Changing a minibinder against a bacterial acyltransferase

Target, a bacterial acyltransferase: MDSNVSISPNVRITGKFEIKKGSSIAQNCTISGEKVGVFIGENVMIAPNVVIVAFNHIISNVDIPMNKQGNDEDAVIIEDDVWIASNCTISKGVIIGKGAVIASNTFVNKNIDPYTVVGGVPAKILKKRIH

Starting binder, the first lead: SKPIEEMTPEELRDRIKEIMESGDLSEEAREEVIRLLRRLREYAEENIKDPELRAIVLEMLDYMIDYLREQPQDFRSFYSGNFMDTILEFILNN

Structure prediction before any mutation:
Amino acid sequence: MDSNVSISPNVRITGKFEIKKGSSIAQNCTISGEKVGVFIGENVMIAPNVVIVAFNHIISNVDIPMNKQGNDEDAVIIEDDVWIASNCTISKGVIIGKGAVIASNTFVNKNIDPYTVVGGVPAKILKKRIH
Amino acid sequence: SKPIEEMTPEELRDRIKEIMESGDLSEEAREEVIRLLRRLREYAEENIKDPELRAIVLEMLDYMIDYLREQPQDFRSFYSGNFMDTILEFILNN
């Protein structure tokens, strides 16, 4: 039996990827694990139009076209019971702690503590949950 | 059973979970979940004071309602039991 994992239409997943039971990915999401991976825990809800990338382009050499400079890779880990609302971007190397809530239209470029609600560009703490 | 408009947020959460976890894939079950979610949305809109948290909850409820209306054959596929508990937490404590 599939352990209640649901992946909606128009989801593009490339590279190394794991997702555990009870989790869902809504439509139009892009998840790029590269060699290092994107790892999604149990009972995670990912809303539409979310981008999760375990890489970033290297752009430091101004003498080379940006698309020719290669990538930095760092794994993304989304722990259990996380809820990522729509139109969010999760940058390489981010660990989103258990029970976190990521508000719509948020750019997450650093680790998010467990049971923390964040929002904005870049993400800032909105509230701590009671658990 | 009790009319939806008289149900508490806890009762709405429990009924939604009951239907979603039951294996009942009927159109009647789907439509009832939609009605329950709409009522829960009213509670969320009226009772969550933090506007950013309110927007998150309303958006996700709207997504669930829209998904259920458009995907009649597999309406359980995105459901997480913990999601409804989180919605209730925000309604009751924020």

All structures and effects on binding here are computed, not measured, and reflect a model's assessment of the predicted interface.

Binder loop residue Phe78 rests on target Ser24 and Met45, while Phe90 in helix 4 grazes target Trp83, Val101, Val117 and Arg129. Is binding worse or better with p.Phe78Val/p.Phe90Leu?

Prediction: Better, and this mutant becomes the current lead. Val78 only brushes target Met45, and Leu90 target Val117, but binder Tyr63 now packs against Met45. Smaller side chains may let the helices settle closer.

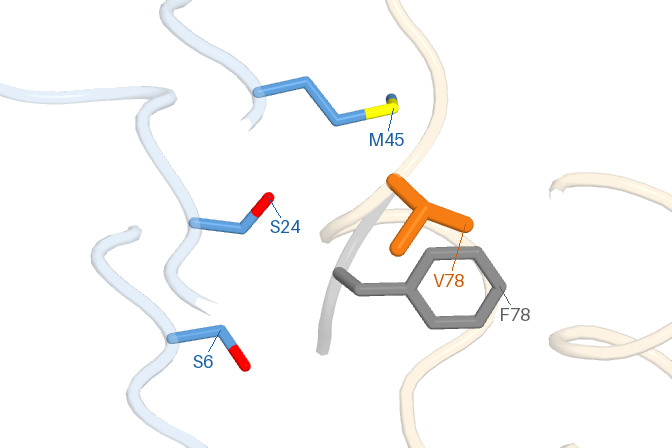
p.Phe78Val near target Ser6, Ser24 and Met45, with the old side chain gray, the new one orange and target residues blue. The close-ups each come from a single predicted structure, whose polar contacts are dashed; some don't hold up in repeat predictions, and the text doesn't count them.

Binder Met60 in helix 3 lies on target Trp83, Phe83 in helix 4 covers target Met45, Val82 and Trp83, and loop residue Asp74 has no steady contact. In the model, does p.Met60Phe/p.Asp74Trp/p.Phe83Tyr tighten or loosen the complex?

Prediction: It loosens it greatly, leaving no reliable pose. A rigid ring at 60 or a hydroxyl at 83 may fit this hydrophobic patch poorly.

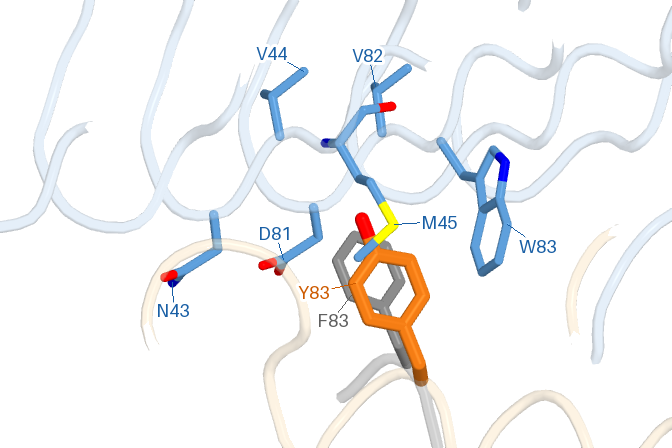
p.Phe83Tyr overlaid on the earlier pose, near target Met45, Val82 and Trp83.

Binder Met64 in helix 3 and Asp85 in helix 4 lack steady contacts, while Glu89 salt-bridges target Arg129 and hydrogen-bonds to the target's Ile130 backbone. Is binding enhanced by p.Met64Leu/p.Asp85Glu/p.Glu89Asp?

Prediction: Yes, and all three changes are kept. Leu64 packs against target Met45 and Trp83, Glu85 grazes target Arg129, and Asp89 retains the salt bridge. Binder Met60 also reaches target Val101. Added hydrophobic packing may outweigh the lost hydrogen bonds, including binder Glu59's to target Ser86.

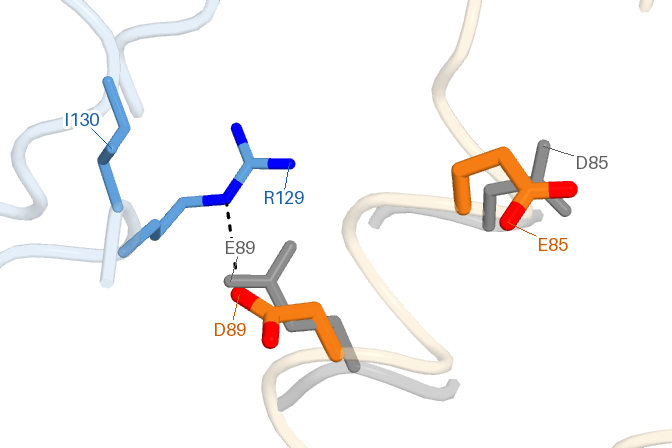
p.Glu89Asp and p.Asp85Glu beside target Arg129 and Ile130.

Binder Met60 contacts target Trp83 and Val101, Gly81 in helix 4 skims target Asn43 and Asp81, and Asp89 pairs with target Arg129. How does p.Met60Pro/p.Gly81Phe/p.Asp89Lys alter the interaction?

Prediction: It is sharply diminished, with no dependable pose. Proline may disrupt helix 3, and lysine would put a positive charge against the target's arginine.

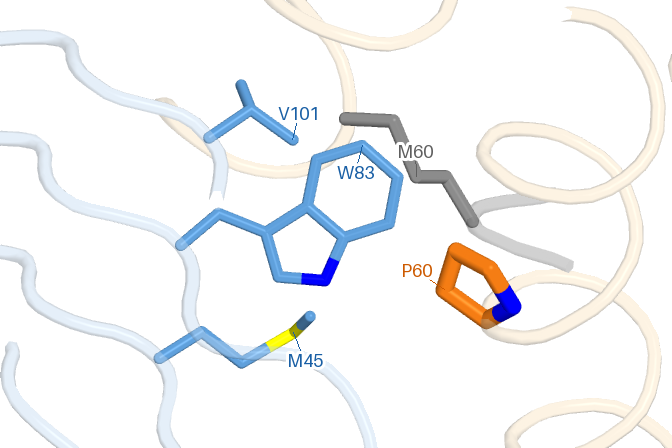
p.Met60Pro near target Met45, Trp83 and Val101.

Binder Asp74 grazes target Ser6, Asn82 in helix 4 hydrogen-bonds to target Asp81, and terminal Asn94 brushes target Lys127. Does p.Asp74Phe/p.Asn82Glu/p.Asn94Lys make binding worse or better?

Prediction: Better, giving a new lead. Phe74 lies across target Asn4, Val5 and Ser6, Glu82 salt-bridges target Lys98, and Lys94 forms a backbone hydrogen bond with target Ile130. Together these may offset the repulsion between Glu82 and target Asp81.

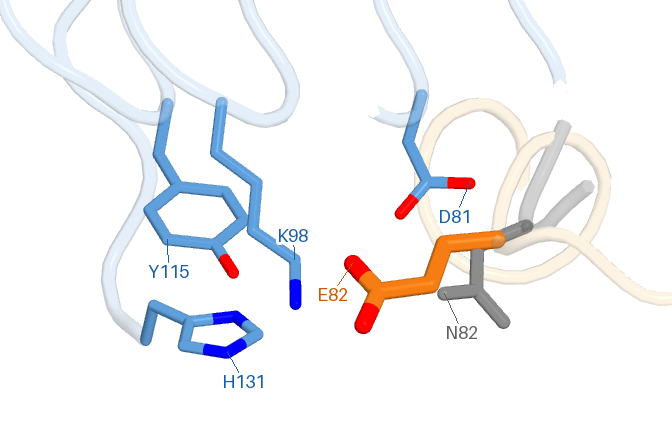
p.Asn82Glu among target Asp81, Lys98, Tyr115 and His131.

Binder Leu53 in helix 3 leans on target Lys127, loop residue Ser77 hydrogen-bonds to target Asn4, and Asp89 pairs with target Arg129. Does p.Leu53Gly/p.Ser77Glu/p.Asp89His tighten or loosen the modelled complex?

Prediction: It loosens it severely, and no convincing pose emerges. Glycine removes a packing side chain and histidine removes the negative charge, either of which could contribute.

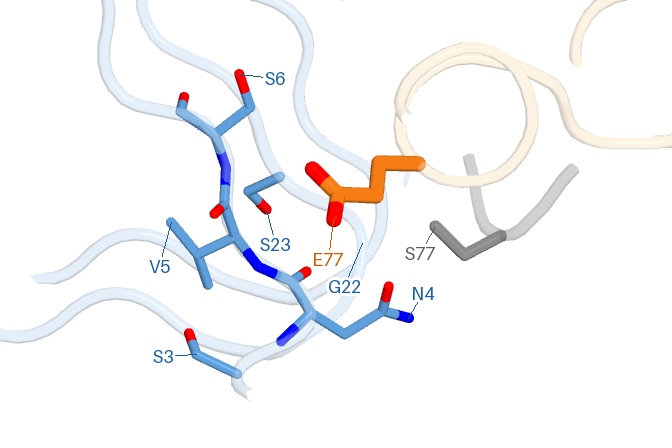
p.Ser77Glu placed on the earlier pose, near target Asn4, Val5 and Ser6.

Binder Met60 sits on target Trp83 and Val101, Phe74 covers target Asn4 through Ser6, and Lys94 bonds backbone to backbone with target Ile130. Does p.Met60Lys/p.Phe74Lys/p.Lys94Glu enhance binding?

Prediction: No, it is greatly diminished, and the binder cannot be placed reliably. Burying a charge at 60 is probably costly, as may be losing the ring at 74.

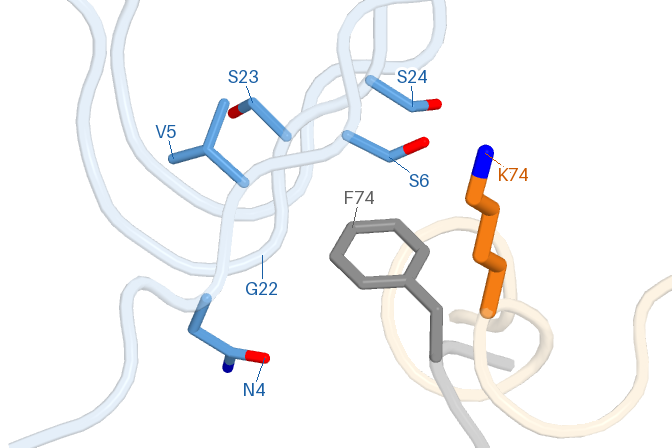
p.Phe74Lys overlaid on the earlier pose, near target Asn4, Val5 and Ser6.

Binder Leu53 touches target Lys127, Ile56 in helix 3 meets target Ala103, and Phe83 spans target Asn43 through Met45 and Asp81 through Trp83. What does p.Leu53Met/p.Ile56Tyr/p.Phe83His do to the interaction?

Prediction: It weakens it greatly, with no trustworthy pose. Histidine may be too polar for the patch under 83, and tyrosine too bulky at 56.

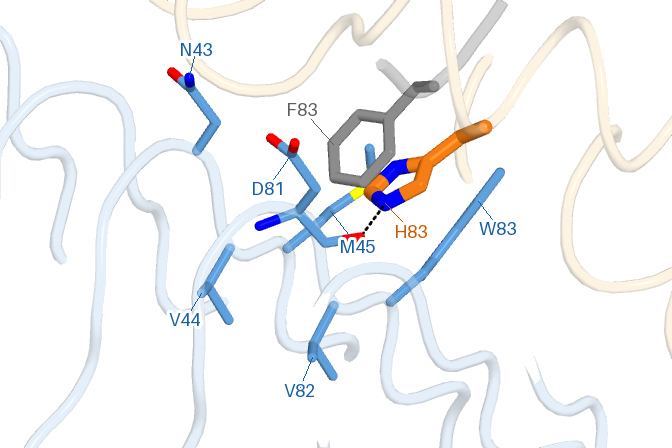
p.Phe83His beside target Met45, Asp81 and Trp83.

Binder Leu25 in a loop and Val57 in helix 3 make no steady target contact, and loop residue Ser80 grazes target Asn43. Is binding worse or better with p.Leu25Asp/p.Val57Ala/p.Ser80Pro?

Prediction: Better, so this becomes the current lead. Pro80 only brushes target Met45, and Asp25 and Ala57 still lack steady contacts. Binder Leu53, Ile56 and Glu59 gain packing on target Leu126, Val117 and Trp83, respectively, while Leu64 leaves Met45. The benefit may be indirect, through a stiffer loop or a reseated helix 3.

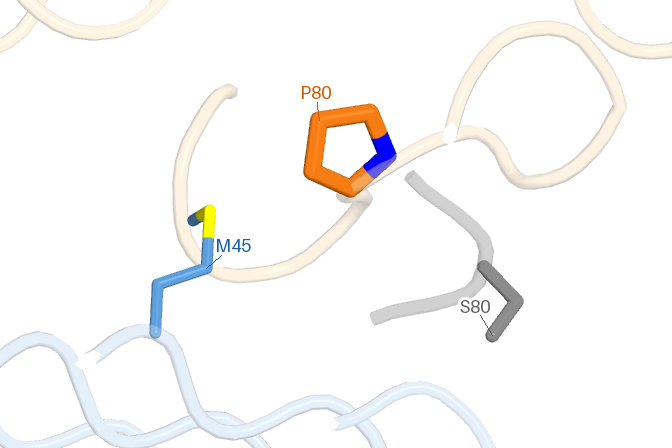
p.Ser80Pro near target Met45, with the old binder overlaid on the new pose.

Binder Leu53 packs against target Leu126 and Lys127, loop residue Phe75 has no steady contact, and Asp89 now salt-bridges target Lys127 while resting on Arg129. In the model, does p.Leu53Glu/p.Phe75Tyr/p.Asp89Glu tighten or loosen the complex?

Prediction: It loosens it greatly. Glu53 only skims its former partners, Tyr75 stays off the target, and Glu89 pairs with target Arg129 instead. Earlier leads accommodated Glu89, so lost hydrophobic packing at 53 is a plausible cause.

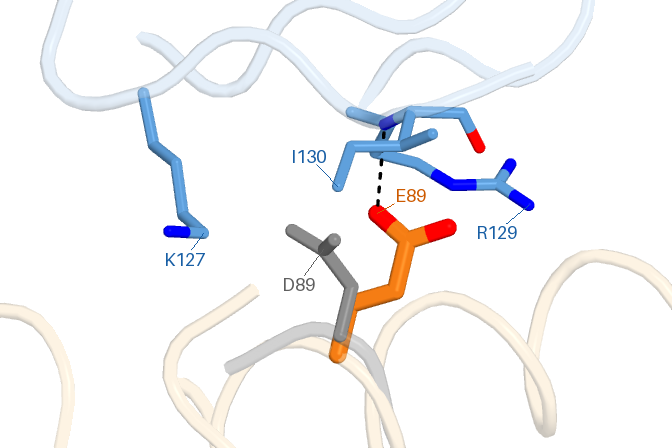
p.Asp89Glu near target Lys127, Arg129 and Ile130.

Binder Glu59 in helix 3 lies against target Trp83 and hydrogen-bonds to target Ser104, while Phe75 has no steady partner. Is binding enhanced by p.Glu59Ser/p.Phe75Val?

Prediction: No, it is much diminished. Ser59 just grazes target Trp83 and seems too short to reach Ser104, and binder Asp89 switches its salt bridge from target Lys127 to Arg129. Val75 makes no steady contact but could affect the binder's own packing.

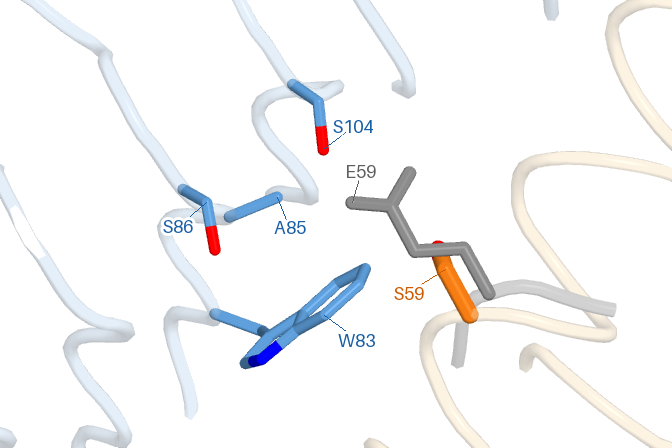
p.Glu59Ser near target Trp83, Ser86 and Ser104.

Binder Glu52 in helix 3 rests on target Leu126, and Pro80 brushes target Met45. How does p.Glu52Thr/p.Pro80Ile alter the interaction?

Prediction: It is heavily diminished, and the pose becomes uncertain. Threonine is shorter and less suited to a helix, and losing proline may relax the loop.

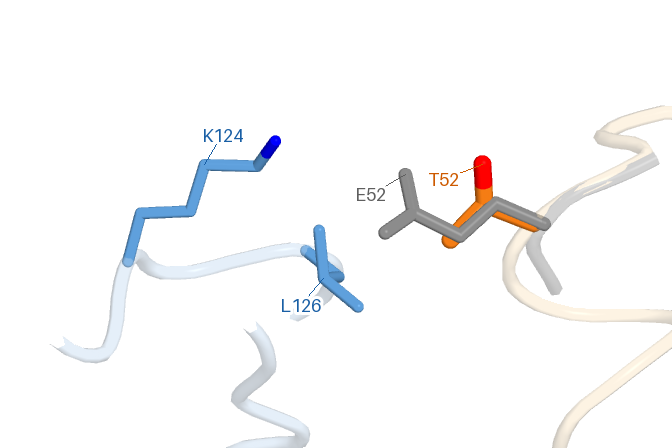
p.Glu52Thr placed on the earlier pose, near target Lys124 and Leu126.

Binder Glu52 contacts target Leu126, and loop residue Gln71 skims target Ser8 and Gln27. Does p.Glu52Ile/p.Gln71Thr make binding worse or better?

Prediction: Much worse. Ile52 only grazes target Leu126, Thr71 has no steady contact, and binder Ile56 and Asp89 lose their hold on target Val117 and Lys127, respectively. Glutamate's reach, or its charge near the target's lysines, may matter more than hydrophobicity.

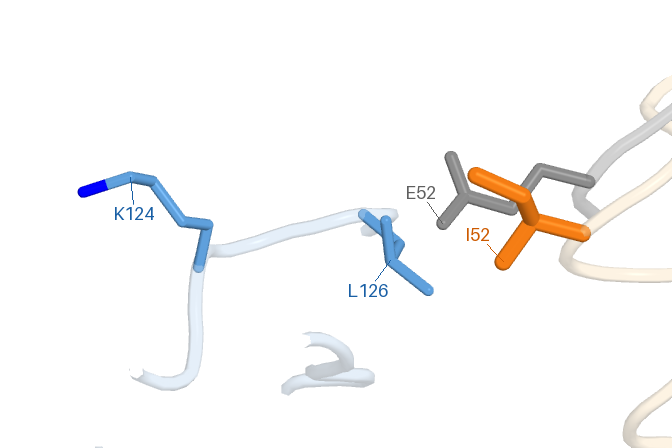
p.Glu52Ile beside target Lys124 and Leu126.

Binder Glu52 meets target Leu126, Phe75 lacks a steady contact, and Leu90 leans on target Lys127. Does p.Glu52Arg/p.Phe75Leu/p.Leu90His tighten or loosen the modelled complex?

Prediction: It loosens it drastically, leaving no credible pose. Arginine brings positive charge toward a lysine-bearing strand, and histidine may pack less well than leucine along the target's Lys127.

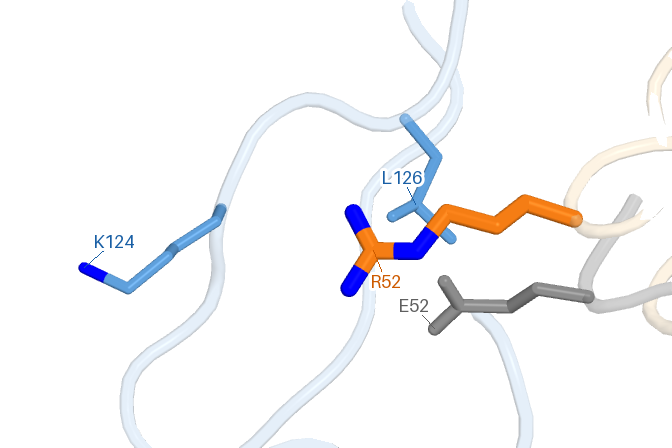
p.Glu52Arg beside target Lys124 and Leu126.

Binder Met60 covers target Trp83 and Val101, Gln71 skims target Ser8 and Gln27, and Glu82 now salt-bridges target Arg129 while touching Asp81 and Tyr115. Does p.Met60Leu/p.Gln71Glu/p.Glu82Lys enhance binding?

Prediction: No, it is greatly reduced, and the pose shifts. Leu60 lies on target Met45, Ala47 and Trp83, Glu71 on target Pro9, and Lys82 on target Asn43 and Asp81. Binder Leu53 leaves target Leu126 and Lys127. Losing the Arg129 salt bridge may help displace the binder.

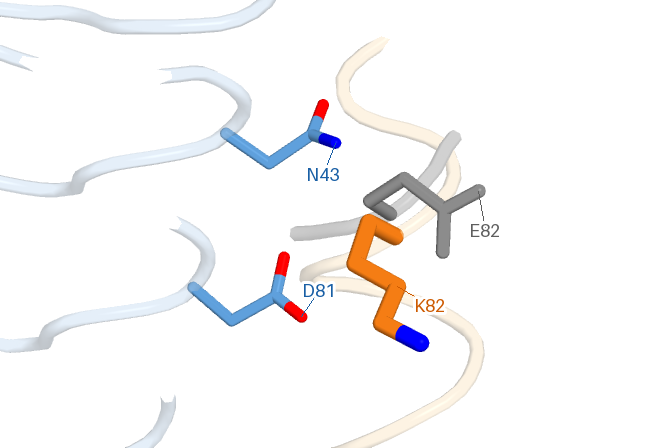
p.Glu82Lys near target Asn43 and Asp81, with the old binder overlaid on the new pose.

Binder Glu59 touches target Trp83 and bonds to Ser104, while Phe83 packs against target Met45 and Trp83. What does p.Glu59Phe/p.Phe83Tyr do to the interaction?

Prediction: It weakens it severely, with no reliable placement. Phenylalanine cannot supply the hydrogen bond, and tyrosine may bury an unpaired hydroxyl.

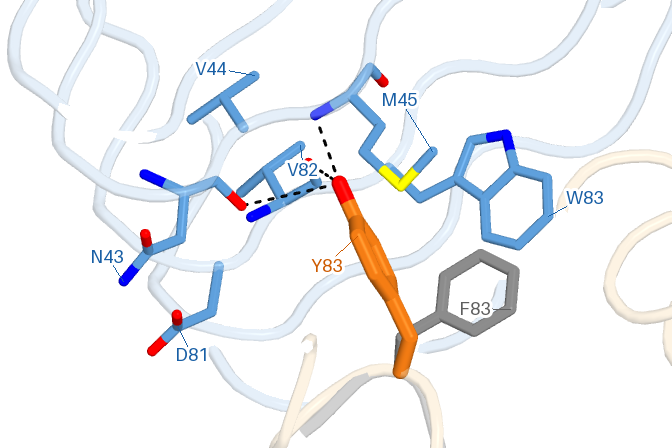
p.Phe83Tyr near target Met45, Asp81 and Trp83.

Binder Ile56 sits against target Ala103 and Val117, Glu59 bonds to target Ser104, and Phe83 covers target Met45 and Trp83. Is binding worse or better with p.Ile56Met/p.Glu59Gln/p.Phe83Tyr?

Prediction: Far worse, without a dependable pose. Tyr83 recurs in mutants with this result, which makes it suspect, though it is never tested alone.

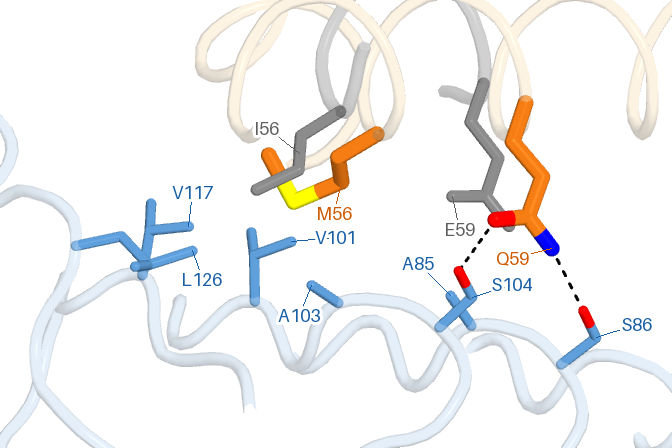
p.Ile56Met and p.Glu59Gln near target Ala103, Ser104 and Val117.

Binder Tyr67 in helix 3 grazes target Ser6 and Ser24, while Glu82 and Asp89 pair with target Arg129 and Lys127, respectively. In the model, does p.Tyr67His/p.Glu82Asp/p.Asp89Glu tighten or loosen the complex?

Prediction: It loosens it greatly, and no clear pose remains. The acids keep their charge, so their lengths may matter, although His67 could also be responsible.

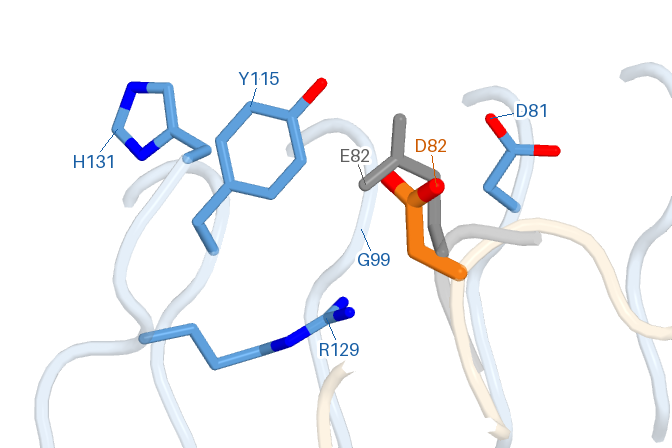
p.Glu82Asp among target Asp81, Tyr115 and Arg129.

Binder Glu59 bonds to target Ser104, Met60 lies on target Trp83 and Val101, and Glu85 rests on target Arg129. Is binding enhanced by p.Glu59Asn/p.Met60Trp/p.Glu85Trp?

Prediction: No, it falls sharply, with no convincing pose. The tryptophans may crowd the interface, and asparagine may fall short of the target's Ser104.

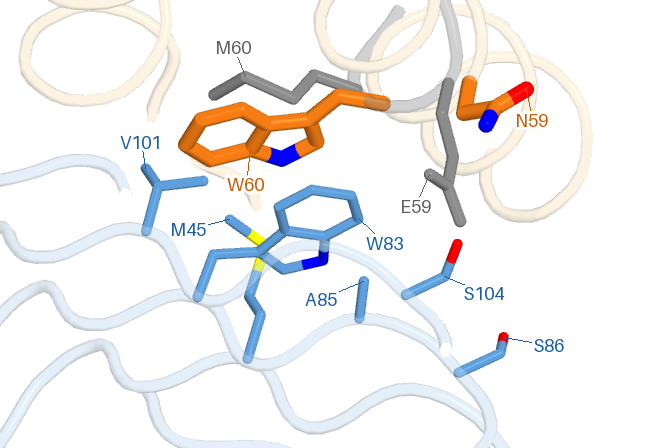
p.Met60Trp and p.Glu59Asn overlaid on the earlier pose, near target Trp83, Val101 and Ser104.

The best design is the lead produced by p.Leu25Asp/p.Val57Ala/p.Ser80Pro, which also retains p.Phe78Val/p.Phe90Leu, p.Met64Leu/p.Asp85Glu/p.Glu89Asp and p.Asp74Phe/p.Asn82Glu/p.Asn94Lys. Its interface is confidently modelled, and it is predicted to bind far better than the start.

Final binder: SKPIEEMTPEELRDRIKEIMESGDDSEEAREEVIRLLRRLREYAEENIKDPELRAIALEMLDYLIDYLREQPQFFRSVYPGEFMETILDLILNK

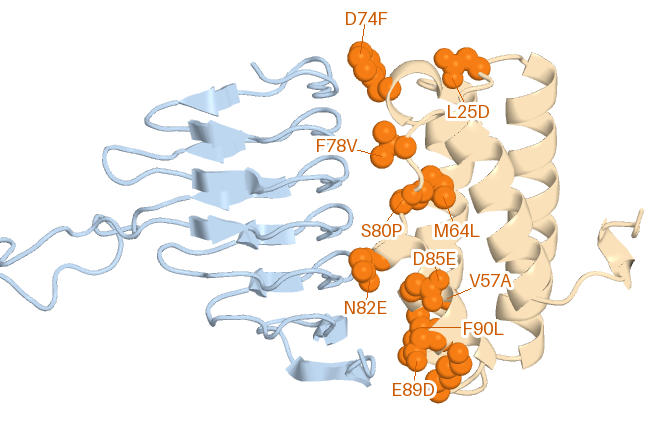
The final complex, with the target pale blue, the binder pale orange and side chains that differ from the start as orange spheres.

Because every mutant combines changes, preferences at single positions are inferences. The predictions favor hydrophobic cover of target Met45, Trp83 and Val101 by flexible Met60 and the rings of Tyr63 and Phe83. Aliphatic Leu53, Ile56 and Leu90 extend that cover to target Ala103, Val117, Leu126 and Lys127, while Phe74 rests on target Ser6.

Around this core, the predictions favor acids of suitable reach: Glu52 against target Leu126, Glu59 bonding to target Ser104, Glu82 and Glu85 at target Arg129, and Asp89 at target Lys127. Binder Thr86 adds a hydrogen bond to Arg129, and the loop is favored with Val78 and Pro80. They argue against polar rings at 83, replacing Met60 even with leucine, stripping hydrophobic packing from 53, and placing positive charge at 52, 82 or 89.